A binder for this site on bacterial ribosomal protein S18-alanine N-acetyltransferase faces a mixed surface. Aromatic rings and prolines lie among acidic and basic side chains, so it must cover nonpolar patches without leaving nearby polar groups short of partners. All structures and binding outcomes described here are computed, and none has been measured.

Target sequence: MLATLRFVPLDKTHIPRILEIEHVTHSAPWSQKSFENELEHKYGVFLVGLVDGDVGAYGGVWILVDEAHVTNVVVCEHLRNQGIGRKLMIELLTRAREKGAVCATLEVRASNVGAIHLYETLGFVQSTVRNKYYPDNQEDAVVMMLNDLLSWKPGV

Starting nanobody: EVQLVESGGGLVQPGGSLRLSCAASGFTISDYHMSWVRQAPGKGLEWVSYIYYDTGKTNYADSVKGRFTISRDNSKNTLYLQMNSLRAEDTASYYCARALGGGFLYDVWGQGTLVTVSS

Predicted starting complex, target first:
């Protein structure tokens, strides 16, 4: 049986399940208040990926001036490696462009070669390194840029 | 409105101590991860310390570990940085910041307080 995938704006009813996923996924999970702030964020887009009606993925982007900053991208562990993360990124970047972003940036753990590869397939390039960026293990962050969102055409 | 205000900076001799305070208003400090970040003259931002909202666990940059202590007083809605055994290289503007987690995304910053360690 094929699962359905829909991306919808974050609403209050998603937050309890998102918090469960956050606490098993991240060493520094976002707080309930942080997600509630995304409900009202003037320059933010926050999407929830519903898989057969259940929260299976979520992520956000902030548009600061004309640059999109990806804030969080999470796919439930049992749903990974099925292209859901790529589809979520495409939705976020498309909506960021509609809100006036002309480029995008993100930070990713240097050790997360799978995510780095995914972002490269979307047209991001590695730009710089922020030393000891992550508080849990002081791992470096790779800063990646999508330099021309206006002409951006995501591949299959 | 949401605000962070640092205080307690100043001139101190090497080996001395200072305690920085960061008063939060417009939000509850224990609802968010909080961080201290510093900027030495002419240099970039350097993370100093982090306190997790949910567990109260603390982490420190290697350059300050064993000398600095982050803490919070939830009844006063205030974050602290106790700095001991200060060195010339600790000279910087110190900022407190409210973090979202998952990395060093800070949505609220204080104005900073200058610490000068003079030999």
């Amino acid at each position: 049986m094929l699962a359905t995938l829909r991306f919808v704006p974050l609403d209050k009813t998603h937050i309890p399940r998102i918090l469960e996923i956050e606490h098993v996924t991240h060493s520094a999970p976002w707080s309930q208040k942080s997600f509630e702030n995304e409900l009202e964020h003037k320059y933010g887009v926050f999407l929830v990926g519903l898989v057969d009606g259940d929260v299976g993925a979520y992520g956000g982007v902030w548009i600061l001036v004309d640059e999109a900053h990806v804030t969080n991208v999470v796919v439930c562990e049992h749903l990974r490696n099925q292209g859901i993360g790529r589809k979520l990124m495409i939705e976020l970047l498309t909506r960021a462009r509609e809100k006036g972003a002309v480029c995008a940036t993100l930070e990713v753990r240097a050790s997360n070669v799978g995510a780095i590869h995914l972002y490269e397939t979307l047209g991001f390039v590695q730009s710089t390194v922020r030393n000891k960026y992550y508080p849990d293990n002081q791992e470096d962050a790779v800063v990646m840029m999508l330099n021309d969102l206006l002409s951006w055409k995501p591949g299959v | 409105e949401v605000q962070l205000v640092e205080s307690g900076g100043g001139l101190v001799q090497p080996g001395g101590s200072l305690r920085l305070s960061c008063a939060a208003s417009g939000f509850t400090i224990s609802d968010y991860h909080m961080s201290w970040v510093r900027q030495a003259p002419g240099k970039g931002l350097e993370w100093v310390s982090y306190i997790y909202y949910d567990t109260g666990k603390t982490n420190y940059a290697d350059s300050v570990k064993g000398r600095f202590t982050i803490s919070r007083d939830n009844s006063k809605n205030t974050l602290y940085l106790q700095m001991n055994s200060l060195r010339a290289e600790d000279t910087a503007s110190y900022y407190c910041a409210r973090a979202l987690g998952g990395g060093f995304l800070y949505d609220v910053w204080g104005q900073g307080t200058l610490v000068t360690v003079s030999s």

Numbering runs sequentially along each chain rather than following an antibody scheme. The nanobody's CDR1 meets the target's helical Lys33 and Asn37, CDR2 lies along the loops bearing Ala28 and Pro135, and CDR3 reaches Trp30, Trp62 and Tyr133. Every substitution is in the binder, and each variant is compared with the baseline, the best design so far.

## Variant 1: positions 53 and 105

Tyr53 to Arg replaces a CDR2 ring resting on the target's Ser31, while Leu105 to Pro replaces a CDR3 contact with Thr71. The pair is predicted to be damaging. No reliable binding mode emerges; either the lost ring or a proline-constrained loop could be responsible.

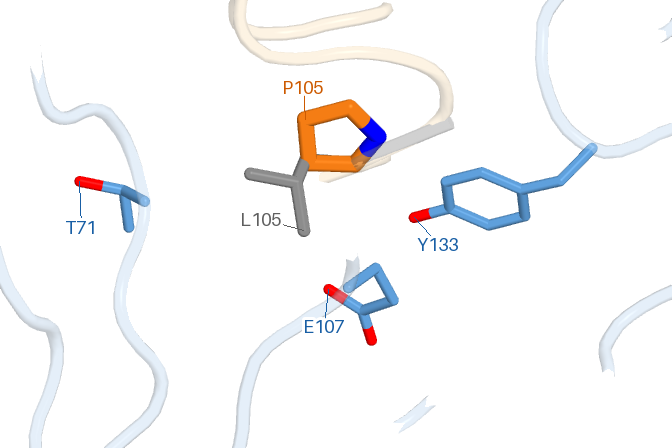
Leu105 to Pro, overlaid on the earlier pose near Thr71, Glu107 and Tyr133, with the old side chain gray, the new one orange and target residues blue. Only one of the repeated predictions is pictured each time, with dashes for its possible hydrogen bonds; the text follows the consensus of the predictions, so the two can differ.

## Variant 2: position 54

Asp54 to Gly removes a CDR2 side chain that only grazes the target's His23 and Pro29. This is predicted to be damaging, and the complex becomes uncertain. So faint a contact explains little, though glycine may loosen the loop.

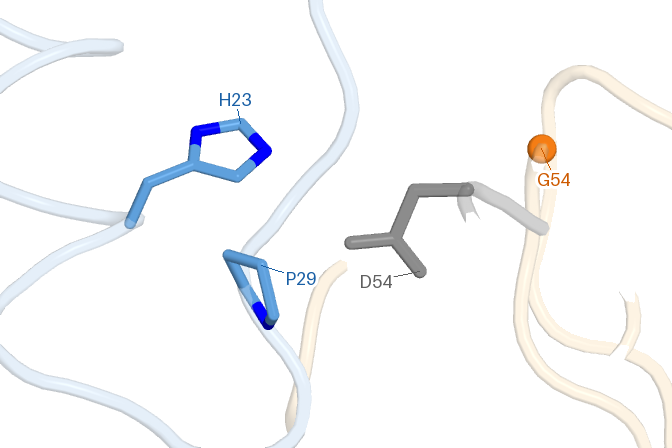
Asp54 to Gly, overlaid on the earlier pose beside His23 and Pro29.

## Variant 3: position 52

Tyr52 to Lys exchanges a CDR2 ring lying against the target's Ala28 for a flexible cation. The prediction is a damaging change, with no dependable placement. A small nonpolar patch probably suits a flat ring better.

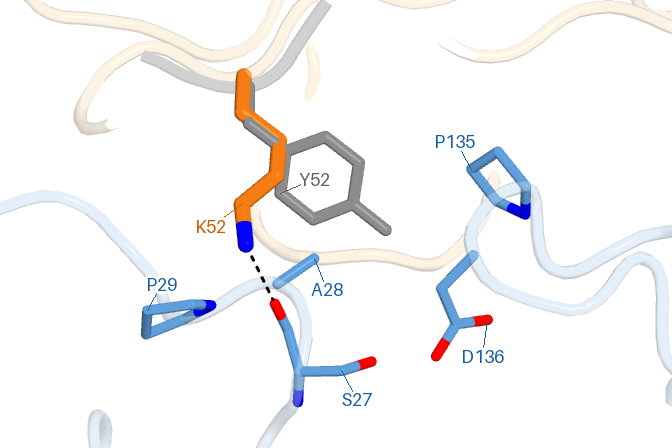
Tyr52 to Lys near Ser27, Ala28 and Pro29.

## Variant 4: position 98

Arg98 to Lys keeps the charge at the base of CDR3, where arginine brushes the target's Asn37. It is predicted to be damaging and leaves the docking unresolved. That marginal contact offers no clear explanation.

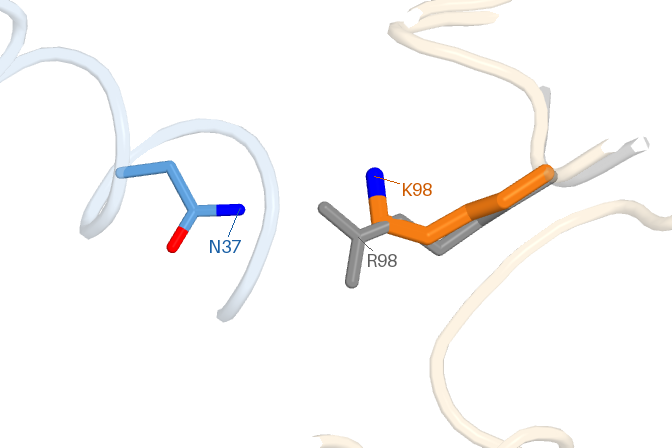
Arg98 to Lys beside Asn37.

## Variant 5: positions 100 and 103

Leu100 to Lys and Gly103 to Pro both alter CDR3. The leucine touches the target's Trp30, Ser34 and Trp62 and hydrogen-bonds to Trp30 through its backbone; the glycine skims Tyr133 and Tyr134. Together they are predicted to be damaging. The model cannot settle the complex, perhaps because of charge between the tryptophans, a stiffened backbone, or both.

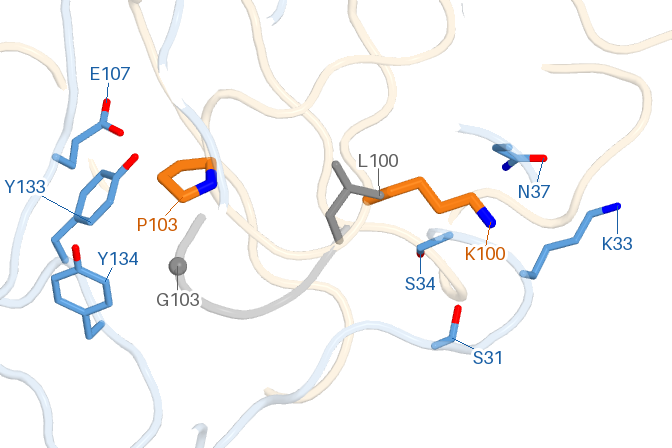
Leu100 to Lys and Gly103 to Pro, with Ser34, Asn37, Tyr133 and Tyr134.

## Variant 6: position 53

Tyr53 to Asp puts a short acid in place of the ring against the target's Ser31. Modelling finds it damaging, without a credible pose. Since the arginine variant also lacked this ring, its broad surface plausibly matters.

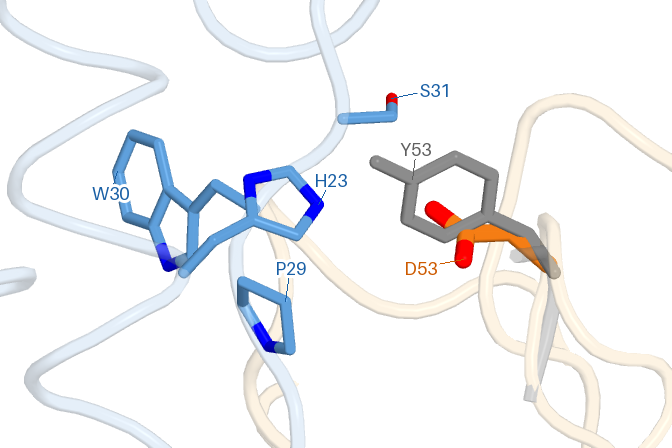
Tyr53 to Asp, overlaid on the earlier pose near His23, Trp30 and Ser31.

## Variant 7: positions 32 and 101

Tyr32 to Asp changes a CDR1 residue that leans on the target's Lys33 and hydrogen-bonds to Asn37. Alongside it, Gly101 to Trp enlarges a CDR3 residue whose backbone bonds to Trp30. The combination is predicted to be damaging. No trustworthy complex results, which could reflect lost reach at 32 or crowding at 101.

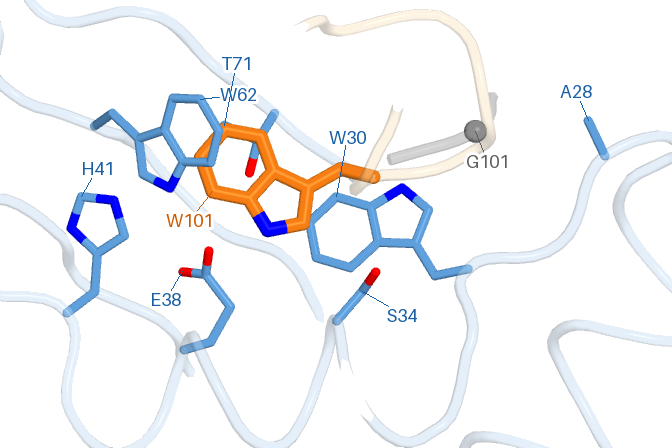
Gly101 to Trp, overlaid on the earlier pose among Trp30, Glu38 and Trp62.

## Variant 8: positions 32 and 101

Tyr32 to His and Gly101 to Ser revisit the same contacts with Lys33, Asn37 and Trp30. These milder substitutions are also predicted to be damaging, and the binder's position is unclear. Histidine may fall short of Asn37, or the turn may need glycine; the pairing cannot distinguish these.

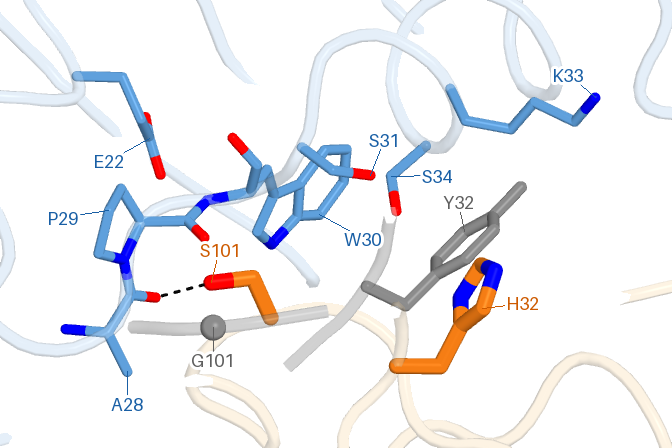
Gly101 to Ser and Tyr32 to His, with Trp30, Lys33 and Ser34.

## Variant 9: position 59

Asn59 to Asp adds a charge to a CDR2 residue that hydrogen-bonds to the backbone of the target's Pro135. It is predicted to be advantageous and becomes the baseline. Asp59 rests against Pro135 without that bond, and the binder's Gly101 loses its bond to Trp30, so the contacts do not account for the gain.

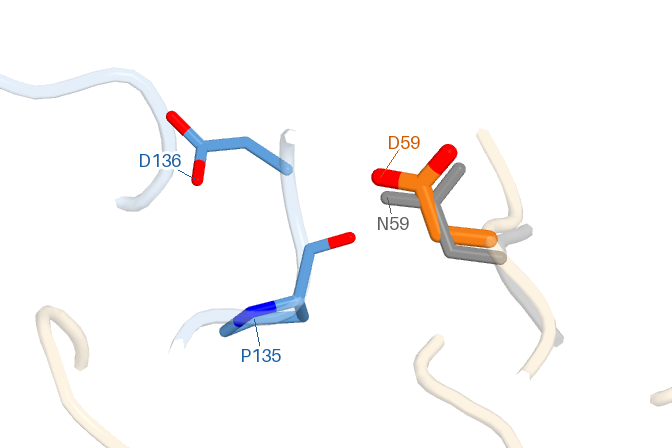
Asn59 to Asp beside Pro135 and Asp136.

## Variant 10: positions 52 and 54

Tyr52 to Leu and Asp54 to Tyr alter CDR2 where, in the new baseline, the tyrosine covers the target's Ser27 and Ala28 and the aspartate meets His23 and Pro29. The predicted effect is severely damaging. No convincing arrangement is found; leucine may not replace the ring, or Tyr54 may be too bulky.

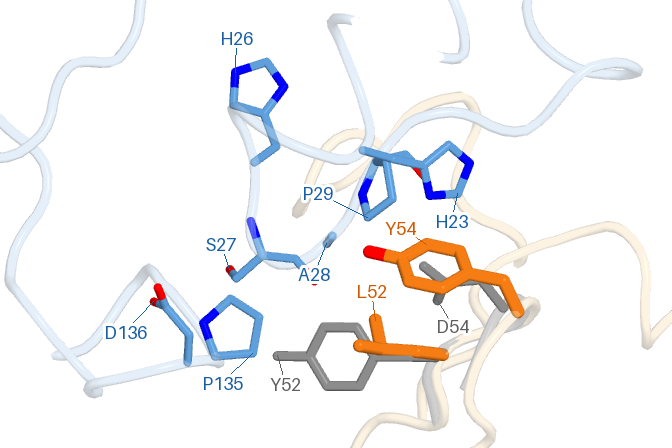
Tyr52 to Leu and Asp54 to Tyr, overlaid on the earlier pose near His23, Ser27, Ala28 and Pro29.

## Variant 11: position 103

Gly103 to Phe adds a ring where CDR3 passes lightly over the target's Tyr133 and Tyr134. It is predicted to be tolerated, with no clear gain, and is not carried forward. Phe103 reaches Ala28, Tyr134, Pro135 and Asp136. The binder's Leu100 gains a backbone bond to Ser34 and Leu105 meets Trp30, but its Asp107 leaves Trp62. There seems to be room for a ring, although filling it this way brings no net benefit.

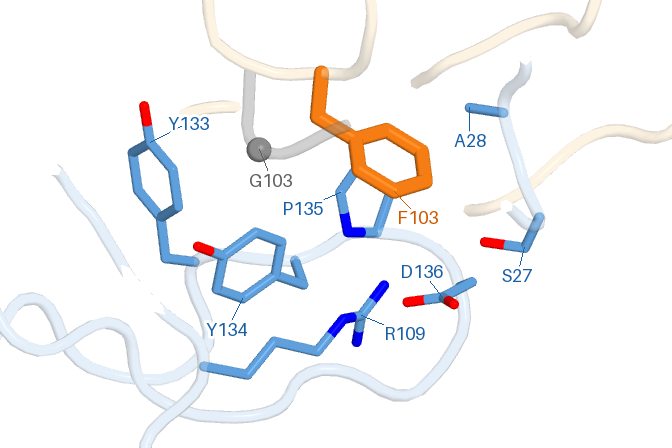
Gly103 to Phe near Ala28, Tyr134, Pro135 and Asp136.

## Variant 12: positions 102 and 104

Gly102 to Phe and Phe104 to Asp shift a ring along CDR3. The glycine shares a backbone hydrogen bond with the target's Ala28, while the phenylalanine lies against Tyr133, Tyr134 and Pro135. The pair is predicted to be advantageous, and both substitutions enter the baseline.

Phe102 now touches Ala28, Tyr134, Pro135 and Asp136. Asp104 forms a salt bridge with Arg130 and hydrogen-bonds to Tyr133, though it sits near the target's like-charged Glu107. The backbone bond to Ala28 goes, as do the binder's Trp47 contact with Gln138 and Asp107 contact with Trp62. Keeping aromatic cover while adding a charge pair probably outweighs these costs, but neither substitution is tested alone.

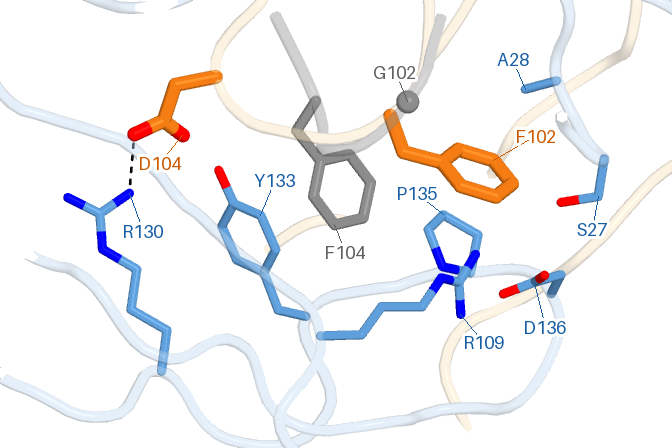
Phe104 to Asp and Gly102 to Phe, with the old binder overlaid on the new pose near Ala28, Arg130, Tyr133 and Pro135.

## Variant 13: position 52

Tyr52 to Val shrinks the side chain covering the target's Ser27 and Ala28. This is predicted to be highly damaging, with no well-defined complex. Taken with lysine and leucine, it suggests that the patch needs a ring's breadth as well as nonpolar character.

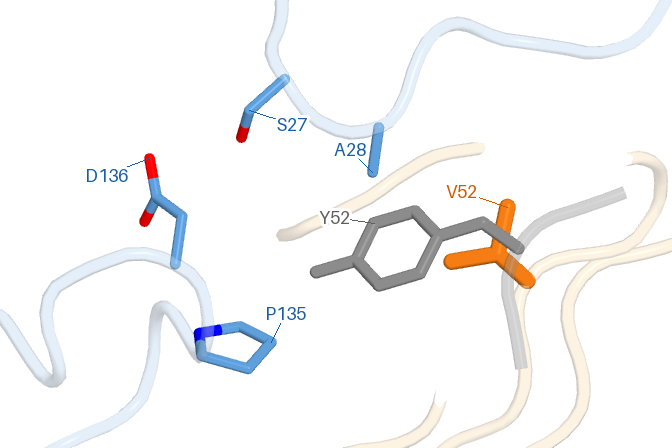
Tyr52 to Val near Ser27 and Ala28.

## Variant 14: positions 32 and 105

Tyr32 to Gln replaces the ring engaging the target's Lys33 and Asn37, and Leu105 to Thr shortens the contact with Thr71. A strongly damaging effect is predicted, and the pose is indeterminate. Both give up nonpolar surface, so either might be the cause.

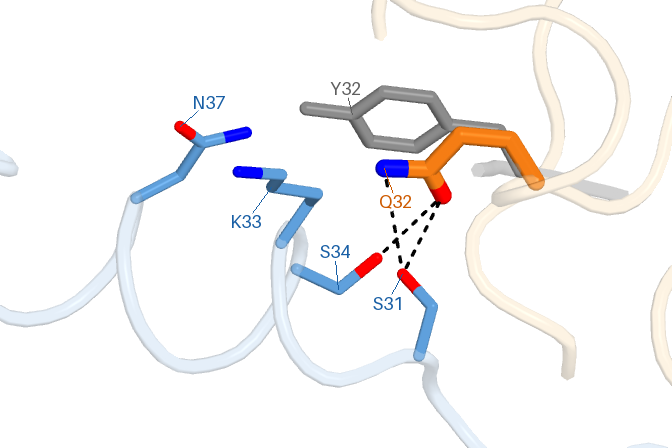
Tyr32 to Gln beside Lys33, Ser34 and Asn37.

## Variant 15: position 105

Leu105 to Glu places an acid at the CDR3 contact with the target's Thr71. It is predicted to be damaging. Glu105 still meets Thr71 and adds Trp30, and the binder's Trp47 and Asp62 gain contacts with Gln138. However, Asp104 trades its packing against Tyr133 for contact with the target's Glu107. Partly burying a carboxylate near other acids is the likely cost.

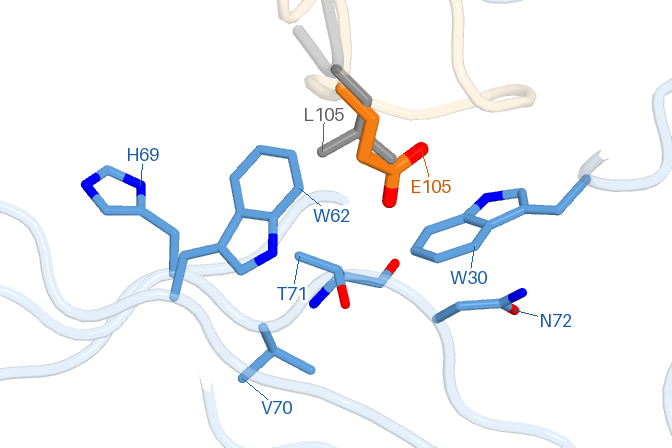
Leu105 to Glu among Trp30, Trp62 and Thr71.

## Variant 16: position 100

Leu100 to Tyr enlarges the CDR3 side chain against the target's Trp30, Ser34 and Trp62. It is predicted to be strongly advantageous and becomes the baseline. Tyr100 keeps those neighbours and extends to Glu38, forming a hydrogen bond. The binder's Leu105 gains contact with Trp30, while Asp54 leaves Pro29. Tyrosine probably fits because its ring suits the tryptophans and its hydroxyl suits the acid beyond them.

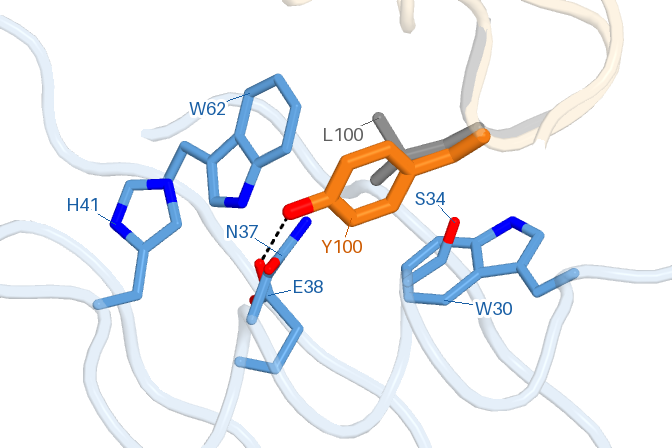
Leu100 to Tyr among Trp30, Ser34, Glu38 and Trp62.

## What the target favors

The best design carries Asn59 to Asp, Leu100 to Tyr, Gly102 to Phe and Phe104 to Asp. Its interface is confidently modelled, and it is predicted to bind far better than the start.

Final nanobody: EVQLVESGGGLVQPGGSLRLSCAASGFTISDYHMSWVRQAPGKGLEWVSYIYYDTGKTDYADSVKGRFTISRDNSKNTLYLQMNSLRAEDTASYYCARAYGFGDLYDVWGQGTLVTVSS

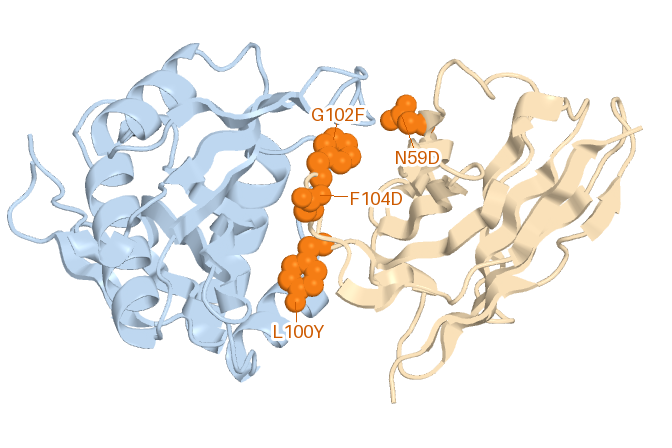
The final complex, with the target pale blue, the binder pale orange and side chains that differ from the start as orange spheres.

The predictions favor aromatic cover with well-placed polar partners. In the binder's CDR3, that means tyrosine at 100 for the target's Trp30, Trp62 and Glu38, and nonpolar leucine at 105 against Thr71. Phenylalanine at 102, between Ala28 and Pro135, is favored jointly with aspartate at 104, facing Arg130 and Tyr133.

In CDR2, they favor tyrosine at 52 over Ser27 and Ala28, tyrosine at 53 by Ser31, and aspartate at 59, the last for unclear reasons. Asp54 and Arg98 are worth retaining despite their sparse contacts. So are Tyr32, which engages Lys33 and Asn37, and Gly101, although these were only changed alongside other residues.

The predictions argue against trading the CDR2 rings for charged or aliphatic side chains and against an acid at 105. Proline in CDR3 is also suspect, though its effect was never isolated.